The starting design is an 84-residue minibinder that meets its target, a bacterial DUF7668 domain-containing protein, with three helices, a short strand and an arginine-rich tail.

Target sequence: MEGVLEVSNETAAQIKGYIADYGCTLIELPPESWDTSVCIFMKSYWSVMIDLWTKEEGPSDLVLSAHVFEVENGYSIKIELVYVP

Starting binder: GPPPPGALTDEQNDAIAEQEERMVQEAVKNGLLMTARDAIEKKAPGLAAPILAGVDMVIRLAQADGNKPPPNARRRKRRKRPWR

Folding the sequences together gives this model.
Amino acid sequence: MEGVLEVSNETAAQIKGYIADYGCTLIELPPESWDTSVCIFMKSYWSVMIDLWTKEEGPSDLVLSAHVFEVENGYSIKIELVYVP
Amino acid sequence: GPPPPGALTDEQNDAIAEQEERMVQEAVKNGLLMTARDAIEKKAPGLAAPILAGVDMVIRLAQADGNKPPPNARRRKRRKRPWR
């Protein structure tokens, strides 16, 4: 199915806790993030590592790690982890 | 007992970072890593929408319980980025 795949309670808790410990207000991704974020082609899916932006710092040290799958009518994304690499 | 959800020790965070570094190094060896801009513009324009939707979901999760830091919170050390 197209869209954001279900986020497990464990993953949601990891993300909430990590961002709370980091101490920031995330903002919508500006186009500048495309130039610093990376994608890895894994044949059957894309692994993406997206630089997150904050109100306080602009670009942050936080990265969203996710997998993007081609599905029948578009793409789906599975959220894996938010962390500082 | 099991660790609390979302509560990672420094050792656990370091282990995750090391695993991600190994995966990225393998991708670099195989010539598969590119900027998100190049991926979207040159290979798969359809990636932008799901990535933005995923980021929006993360923003929503981060807003769930008012997670603002104290004004004088210590800075975390910046970690090396393996893909740069």
């Amino acid at each position: 199915m197209e869209g954001v795949l279900e986020v497990s309670n464990e993953t949601a808790a990891q993300i909430k806790g990590y961002i709370a410990d980091y101490g920031c207000t995330l903002i919508e991704l500006p186009p500048e993030s495309w130039d610093t974020s990376v994608c890895i082609f894994m044949k059957s899916y894309w692994s993406v590592m997206i630089d997150l932006w904050t109100k306080e710092e602009g670009p942050s040290d936080l990265v969203l790690s996710a997998h993007v799958f081609e599905v029948e009518n578009g793409y789906s994304i599975k959220i894996e982890l938010v962390y500082v690499p | 007992g099991p660790p609390p959800p979302g509560a990672l020790t420094d050792e656990q965070n370091d282990a995750i970072a090391e695993q991600e570094e190994r995966m990225v190094q393998e991708a670099v060896k195989n010539g598969l890593l590119m900027t998100a801009r190049d991926a979207i513009e040159k290979k798969a324009p359809g990636l932008a929408a799901p990535i933005l939707a995923g980021v929006d979901m993360v923003i929503r999760l981060a807003q769930a319980d008012g997670n603002k830091p104290p004004p004088n919170a210590r800075r975390r050390k910046r970690r090396k980025r393996p893909w740069r």

The binder's first helix lies against target Tyr18, Leu81, Tyr83, Met49 and Ile40. Its strand pairs with the backbone of target Cys39, and its second helix rests on target Trp34 and Trp46. The third helix sets a row of nonpolar side chains against a broad hydrophobic surface, while the tail forms salt bridges with target Asp51 and Asp61. Every structure and binding effect described here is predicted by computation, not measured.

The starting design is the first baseline, and any variant that improves on the baseline replaces it. In p.Glu18Asp/p.Pro70Ser, the changes fall in the first helix and the long loop after the third, where neither old residue keeps a steady contact with the target. Computed binding goes up, and both changes are kept. Asp18 still makes no lasting contact, but Ser70 forms a backbone hydrogen bond with target Ala20 and another hydrogen bond with target Asp21. Serine offers a backbone NH and a hydroxyl that proline lacks, a plausible explanation, though the two changes are not tested apart.

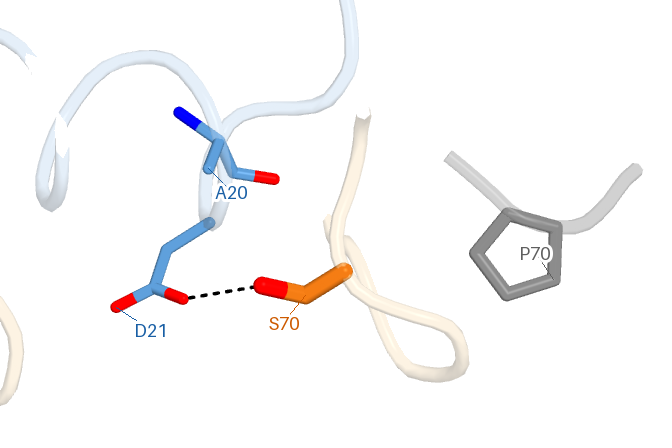
The p.Pro70Ser site, with the old binder laid onto the new pose, shows the old side chain in gray, the new one in orange, and target Ala20 and Asp21 in blue. Dashes in these pictures mark polar contacts in a single prediction; the text goes by what most predictions agree on, which may be fewer bonds.

The change p.Ile51Glu replaces a third-helix residue nestled against target Trp34, Val48 and Ile50. Predicted affinity falls sharply. The binder can no longer be placed reliably, so its contacts are unknown, but burying a carboxylate among these nonpolar groups is probably costly.

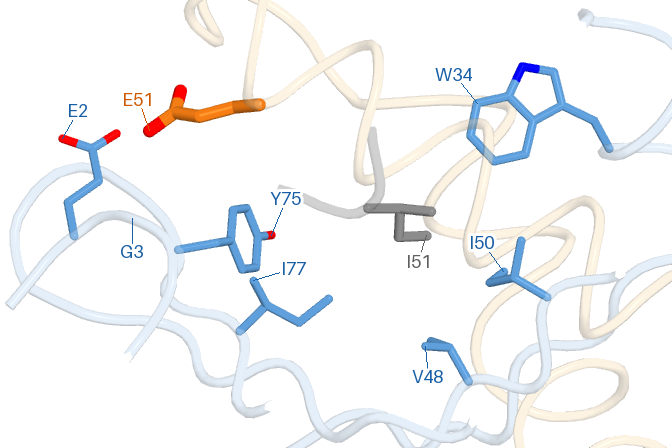
The p.Ile51Glu variant is laid onto the earlier pose, with target Glu2, Gly3, Trp34, Val48, Ile50, Tyr75 and Ile77.

Next comes p.Val55Leu/p.Asp65Arg/p.Arg74Lys. Val55, in the third helix, sits against target Leu29 and Leu52; in the following loop, Asp65 grazes target Lys16 and Arg74 shares a backbone hydrogen bond with target Asp21. The combination is predicted to diminish binding greatly, and no trustworthy pose emerges. Leucine may crowd a snug site, or Arg65 may repel the target's lysine, but these effects cannot be separated.

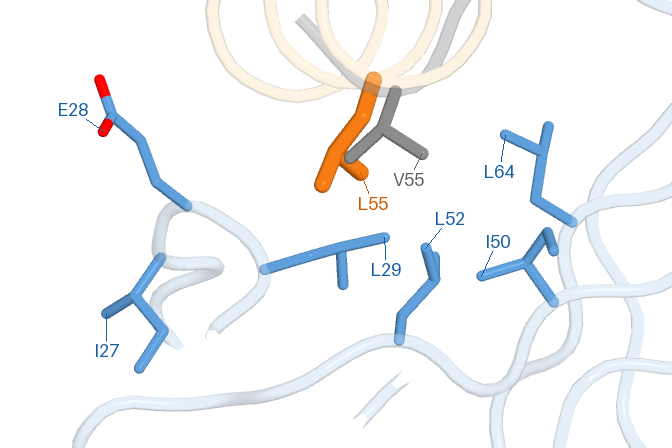
The p.Val55Leu site is shown with target Ile27, Glu28, Leu29, Ile50, Leu52 and Leu64.

In p.Met57Tyr, an aromatic ring replaces a third-helix methionine that touches target Val4 and Ile79. Predicted affinity rises, making this the baseline. Tyr57 keeps both partners and reaches target Val7, perhaps covering more nonpolar surface. Elsewhere, binder Leu8 settles on target Tyr18, and binder Asn13 hydrogen-bonds to that tyrosine and the backbone of target Val84, although binder Ser70 loses its bond to target Asp21. The benefit may therefore come partly from a wider adjustment.

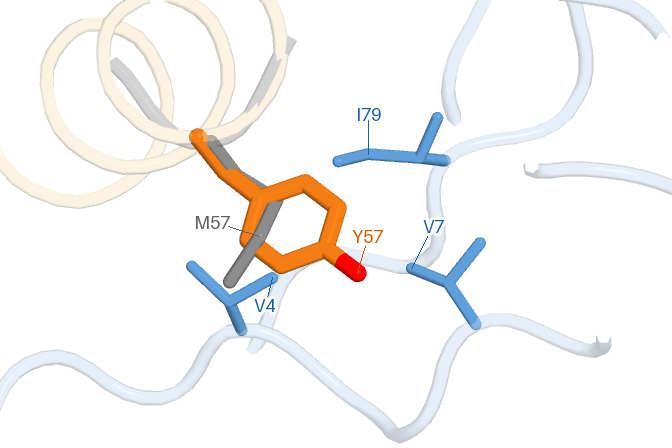
The p.Met57Tyr change appears beside target Val4, Val7 and Ile79.

The variant p.Leu8Gly removes the side chain resting on target Tyr18 from the binder's opening loop. Computed binding goes down. Gly8 holds no steady contact, and binder Asn13 loses its hydrogen bonds to target Tyr18 and Val84. The leucine probably both covers the ring and steadies this end of the binder.

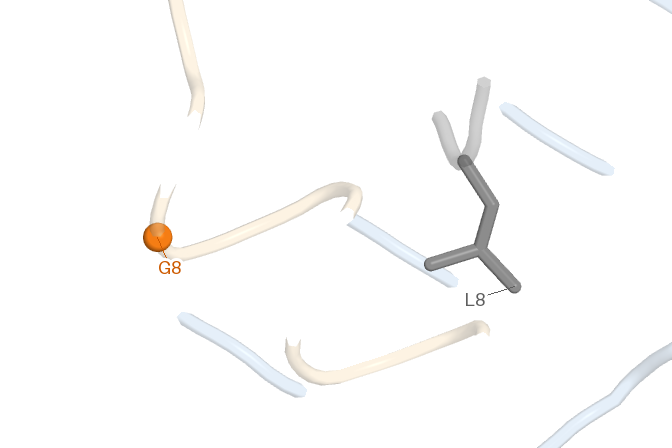
The p.Leu8Gly site is shown with the old binder laid onto the new pose and no target residue near enough to draw.

The changes in p.Leu32Gln/p.Ala36Leu flank the binder's strand. Leu32 makes a backbone hydrogen bond with target Phe41, while Ala36 lies against target Trp34 and Ser37 and bonds to their backbones. Predicted affinity falls. Gln32 loses the backbone bond, whereas Leu36 keeps its contacts and adds target Val38, Cys39 and Val48. More contact need not mean a better fit: either the added bulk or the glutamine may disturb the strand's edge.

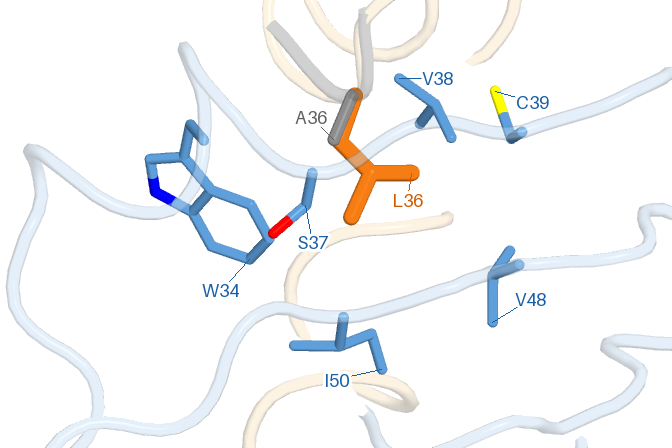
The p.Ala36Leu site is drawn with target Trp34, Ser37, Val38, Cys39, Val48 and Ile50.

The variant p.Ile51Tyr/p.Ala53Phe/p.Ala73Asn alters the isoleucine against target Trp34, Val48 and Ile50, along with two alanines: Ala53 brushes target Glu2 and Val4, and Ala73 skims target Ala20 through Gly23. Computed binding goes down steeply. Tyr51 gains a hydrogen bond to target Ser37 but loses target Val48, Phe53 makes only glancing contact, and Asn73 makes none that lasts. Tyrosine may fit the isoleucine's site poorly, though the other changes could contribute.

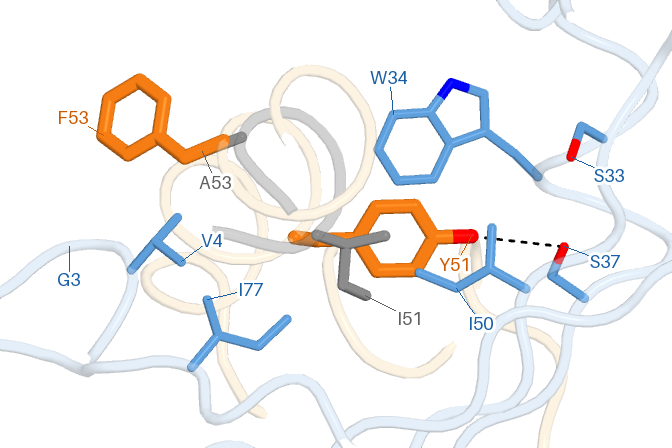
The p.Ile51Tyr/p.Ala53Phe changes are shown with target Gly3, Val4, Ser33, Trp34, Ser37, Ile50 and Ile77.

With p.Leu61Ala, the third helix gives up a leucine lying against Ala12, Ile15 and Lys16 of a target helix. This is predicted to diminish binding severely. Of those target residues, Ala61 retains only Lys16, suggesting that a methyl group is too short to fill the hydrophobic site.

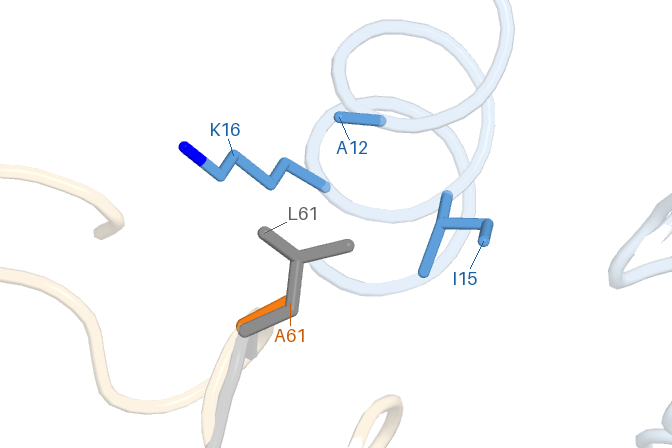
The p.Leu61Ala change is seen with target Ala12, Ile15 and Lys16.

In p.Met34Lys/p.Lys68Arg, the old strand methionine pairs with the backbone of target Cys39 and leans on target Trp46, while the old loop lysine just reaches target Ala20. Predicted affinity is about the same, and the baseline stays. Lys34 loses the tryptophan contact but keeps the backbone bond, and Arg68 remains marginal. The backbone may be what matters at position 34.

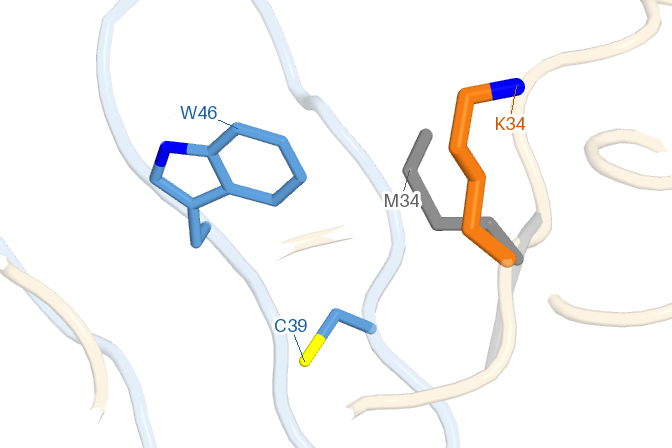
The p.Met34Lys site appears with target Cys39 and Trp46.

The change p.Met34Asp puts a negative charge in place of the same methionine, beside target Cys39 and Trp46. Computed binding holds roughly level, so methionine remains. Again the backbone bond survives and the tryptophan contact goes. Tolerance of either charge suggests that the strand pairing depends little on this side chain.

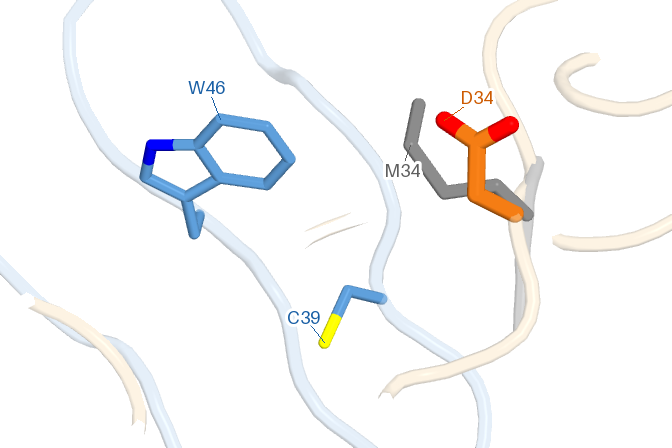
The p.Met34Asp site appears with target Cys39 and Trp46.

The variant p.Ala27Thr/p.Leu52Trp/p.Leu61Tyr enlarges three residues: Ala27 on target Ile40, Leu52 on target Leu29 and Trp34, and Leu61 on target Ala12, Ile15 and Lys16. Predicted affinity falls a long way. Thr27 and Trp52 keep their partners, but Tyr61 loses target Ile15, and binder Asp10 comes near the like-charged target Asp21. A poorly seated ring at position 61 is one possible cause among several.

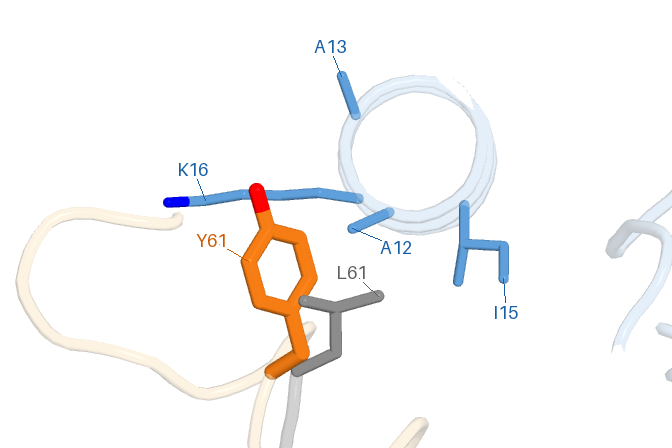
The p.Leu61Tyr change is drawn with target Ala12, Ala13, Ile15 and Lys16.

In p.Leu61Gln, a polar side chain of similar size replaces the leucine against target Ala12, Ile15 and Lys16. Computed binding goes down sharply. Gln61 only skims these residues, and binder Leu8 and Asn13 let go of target Tyr18. Taken with the alanine variant, this suggests that the site needs nonpolar character as well as reach.

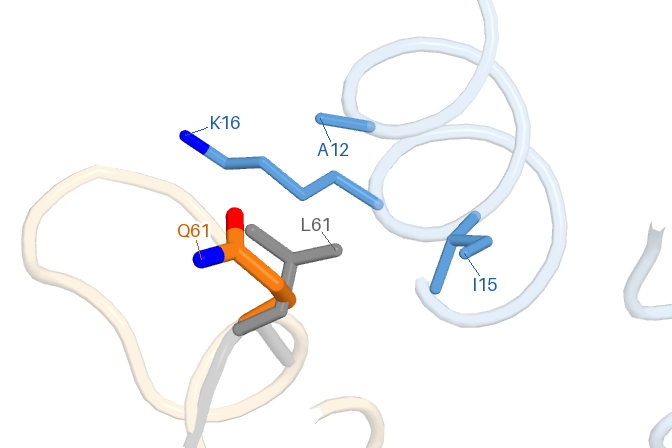
The p.Leu61Gln change is shown beside target Ala12, Ile15 and Lys16.

All of p.Tyr57Met/p.Ile59Arg/p.Gln63Thr lies in the third helix. Tyr57 contacts target Val4, Val7 and Ile79, Ile59 rests on target Leu26 and Ile27, and Gln63 grazes target Leu26. The set is predicted to boost binding and becomes the baseline. Arg59 lies along target Leu26, Ile27 and Glu28 and hydrogen-bonds to the backbones of the first two. The restored Met57 touches target Met1, Val4 and Ile79, Thr63 has no steady partner, and binder Leu61 trades target Lys16 for target Val7. Arginine plausibly suits this target loop because its long stem packs while its tip bonds to carbonyls, but no single change can be credited.

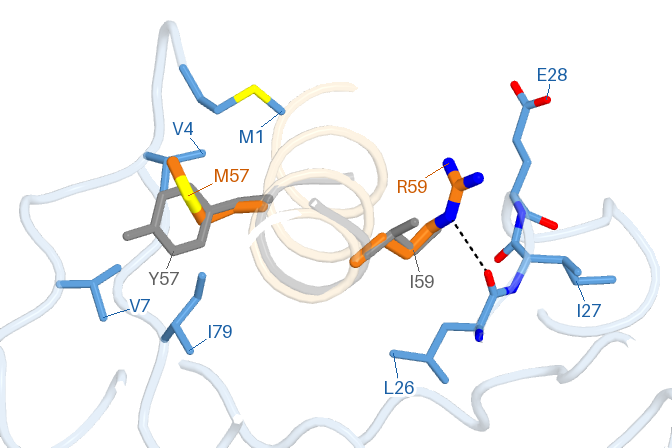
The p.Tyr57Met/p.Ile59Arg changes appear with target Met1, Val4, Val7, Leu26, Ile27, Glu28 and Ile79.

The change p.Ala17Ser adds a hydroxyl to a first-helix residue touching target Pro85. Predicted affinity scarcely moves, and the change is not kept. Ser17 maintains the same contact, probably because it is nearly as small as alanine.

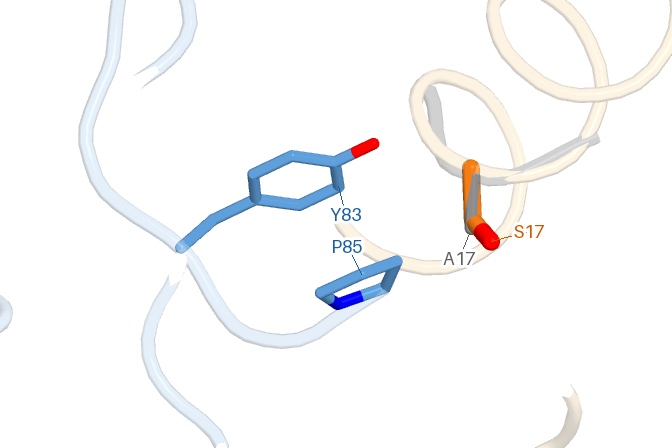
The p.Ala17Ser site is drawn with target Tyr83 and Pro85.

In p.Ala7Val/p.Leu61Phe/p.Ala62Leu, the old Ala7 lightly touches target Gly17, Tyr18 and Asp21, Leu61 sits against target Val7, Ala12 and Ile15, and Ala62 meets target Ile19. Together the changes are predicted to diminish binding greatly. Binder Val7 has no steady contact, and Phe61 touches target Ala12 and Lys16 but loses target Val7 and Ile15. Leu62 adds target Lys16 and Leu26, while binder Val58 loses target Val82. Two bulkier neighbors may keep the helix from seating properly, although neither is tested alone.

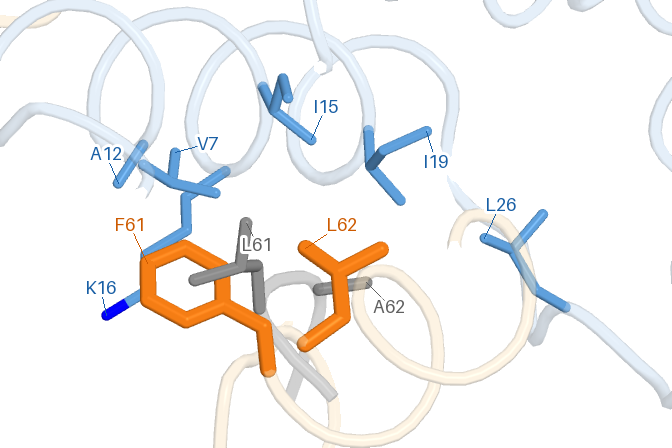
The p.Leu61Phe/p.Ala62Leu changes are shown with target Val7, Ala12, Ile15, Lys16, Ile19 and Leu26.

The variant p.Glu20Lys reverses the charge of a first-helix residue that, in this baseline, only brushes target Met49, Ser65 and Tyr83. Computed binding is essentially unchanged, so glutamate stays. Lys20 lies against target Met49 and Tyr83 and hydrogen-bonds to target Ser65, but binder Ser70 loses the bond to target Asp21 that it regains in this baseline. The gains and losses may cancel.

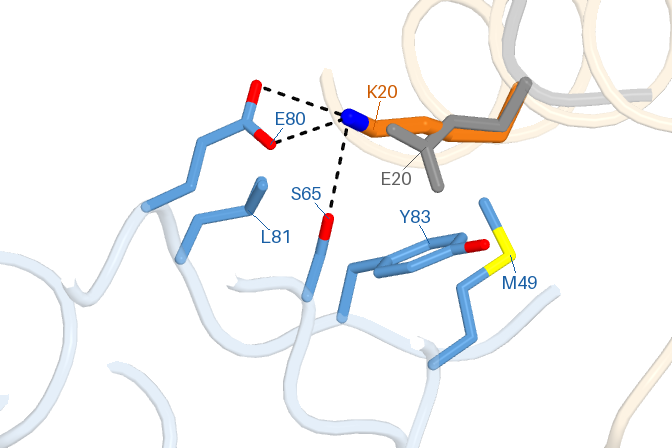
The p.Glu20Lys site is seen with target Met49, Ser65, Glu80, Leu81 and Tyr83.

With p.Ala53Val, a branched side chain replaces a third-helix alanine at the fringe of target Met1, Glu2 and Val4. Predicted affinity stays about level, and the baseline stands. Val53 makes firmer contact with target Met1, while binder Pro50 loses target Ile77. Touching a probably mobile chain end may be worth little.

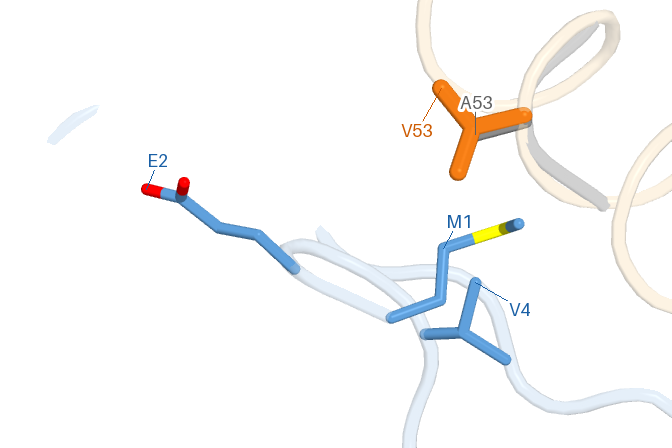
The p.Ala53Val change appears with target Met1, Glu2 and Val4.

The best design overall is p.Glu18Asp/p.Ile59Arg/p.Gln63Thr/p.Pro70Ser, with position 57 back at its original methionine. Its computed binding is far above that of the starting design, and its interface is predicted with confidence.

Final binder: GPPPPGALTDEQNDAIADQEERMVQEAVKNGLLMTARDAIEKKAPGLAAPILAGVDMVRRLATADGNKPSPNARRRKRRKRPWR

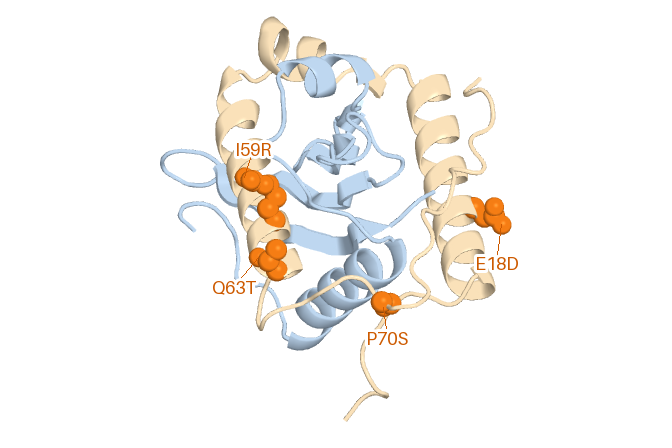
The whole final complex is shown with the target in pale blue, the binder in pale orange, and side chains that differ from the start as orange spheres.

Against this target, the predictions favor a closely fitted, nonpolar face on the binder's third helix. The clearest needs are Ile51, against target Trp34, Val48 and Ile50, and Leu61, against target Val7, Ala12 and Ile15. Both sites appear to want medium-sized aliphatic side chains. Binder Val55, Val58 and Ala62 continue that face, position 57 accommodates methionine or tyrosine, and Leu8 supplies a useful nonpolar contact with target Tyr18.

Around this core, the favored designs hydrogen-bond to the target's backbone through the strand region, Arg59 and Ser70, though the last two are only introduced alongside other changes. The basic tail pairs with target Asp51 and Asp61, but those salt bridges go untested. Binder positions 17, 20, 34 and 53 tolerate the substitutions tried without clear gain. The predictions argue against a negative charge at position 51, a small or polar residue at 61, and glycine at 8. Less certainly, because the evidence comes from combined changes, they also disfavor aromatic rings at 51 and 61 and extra bulk at 36, 55 and 62.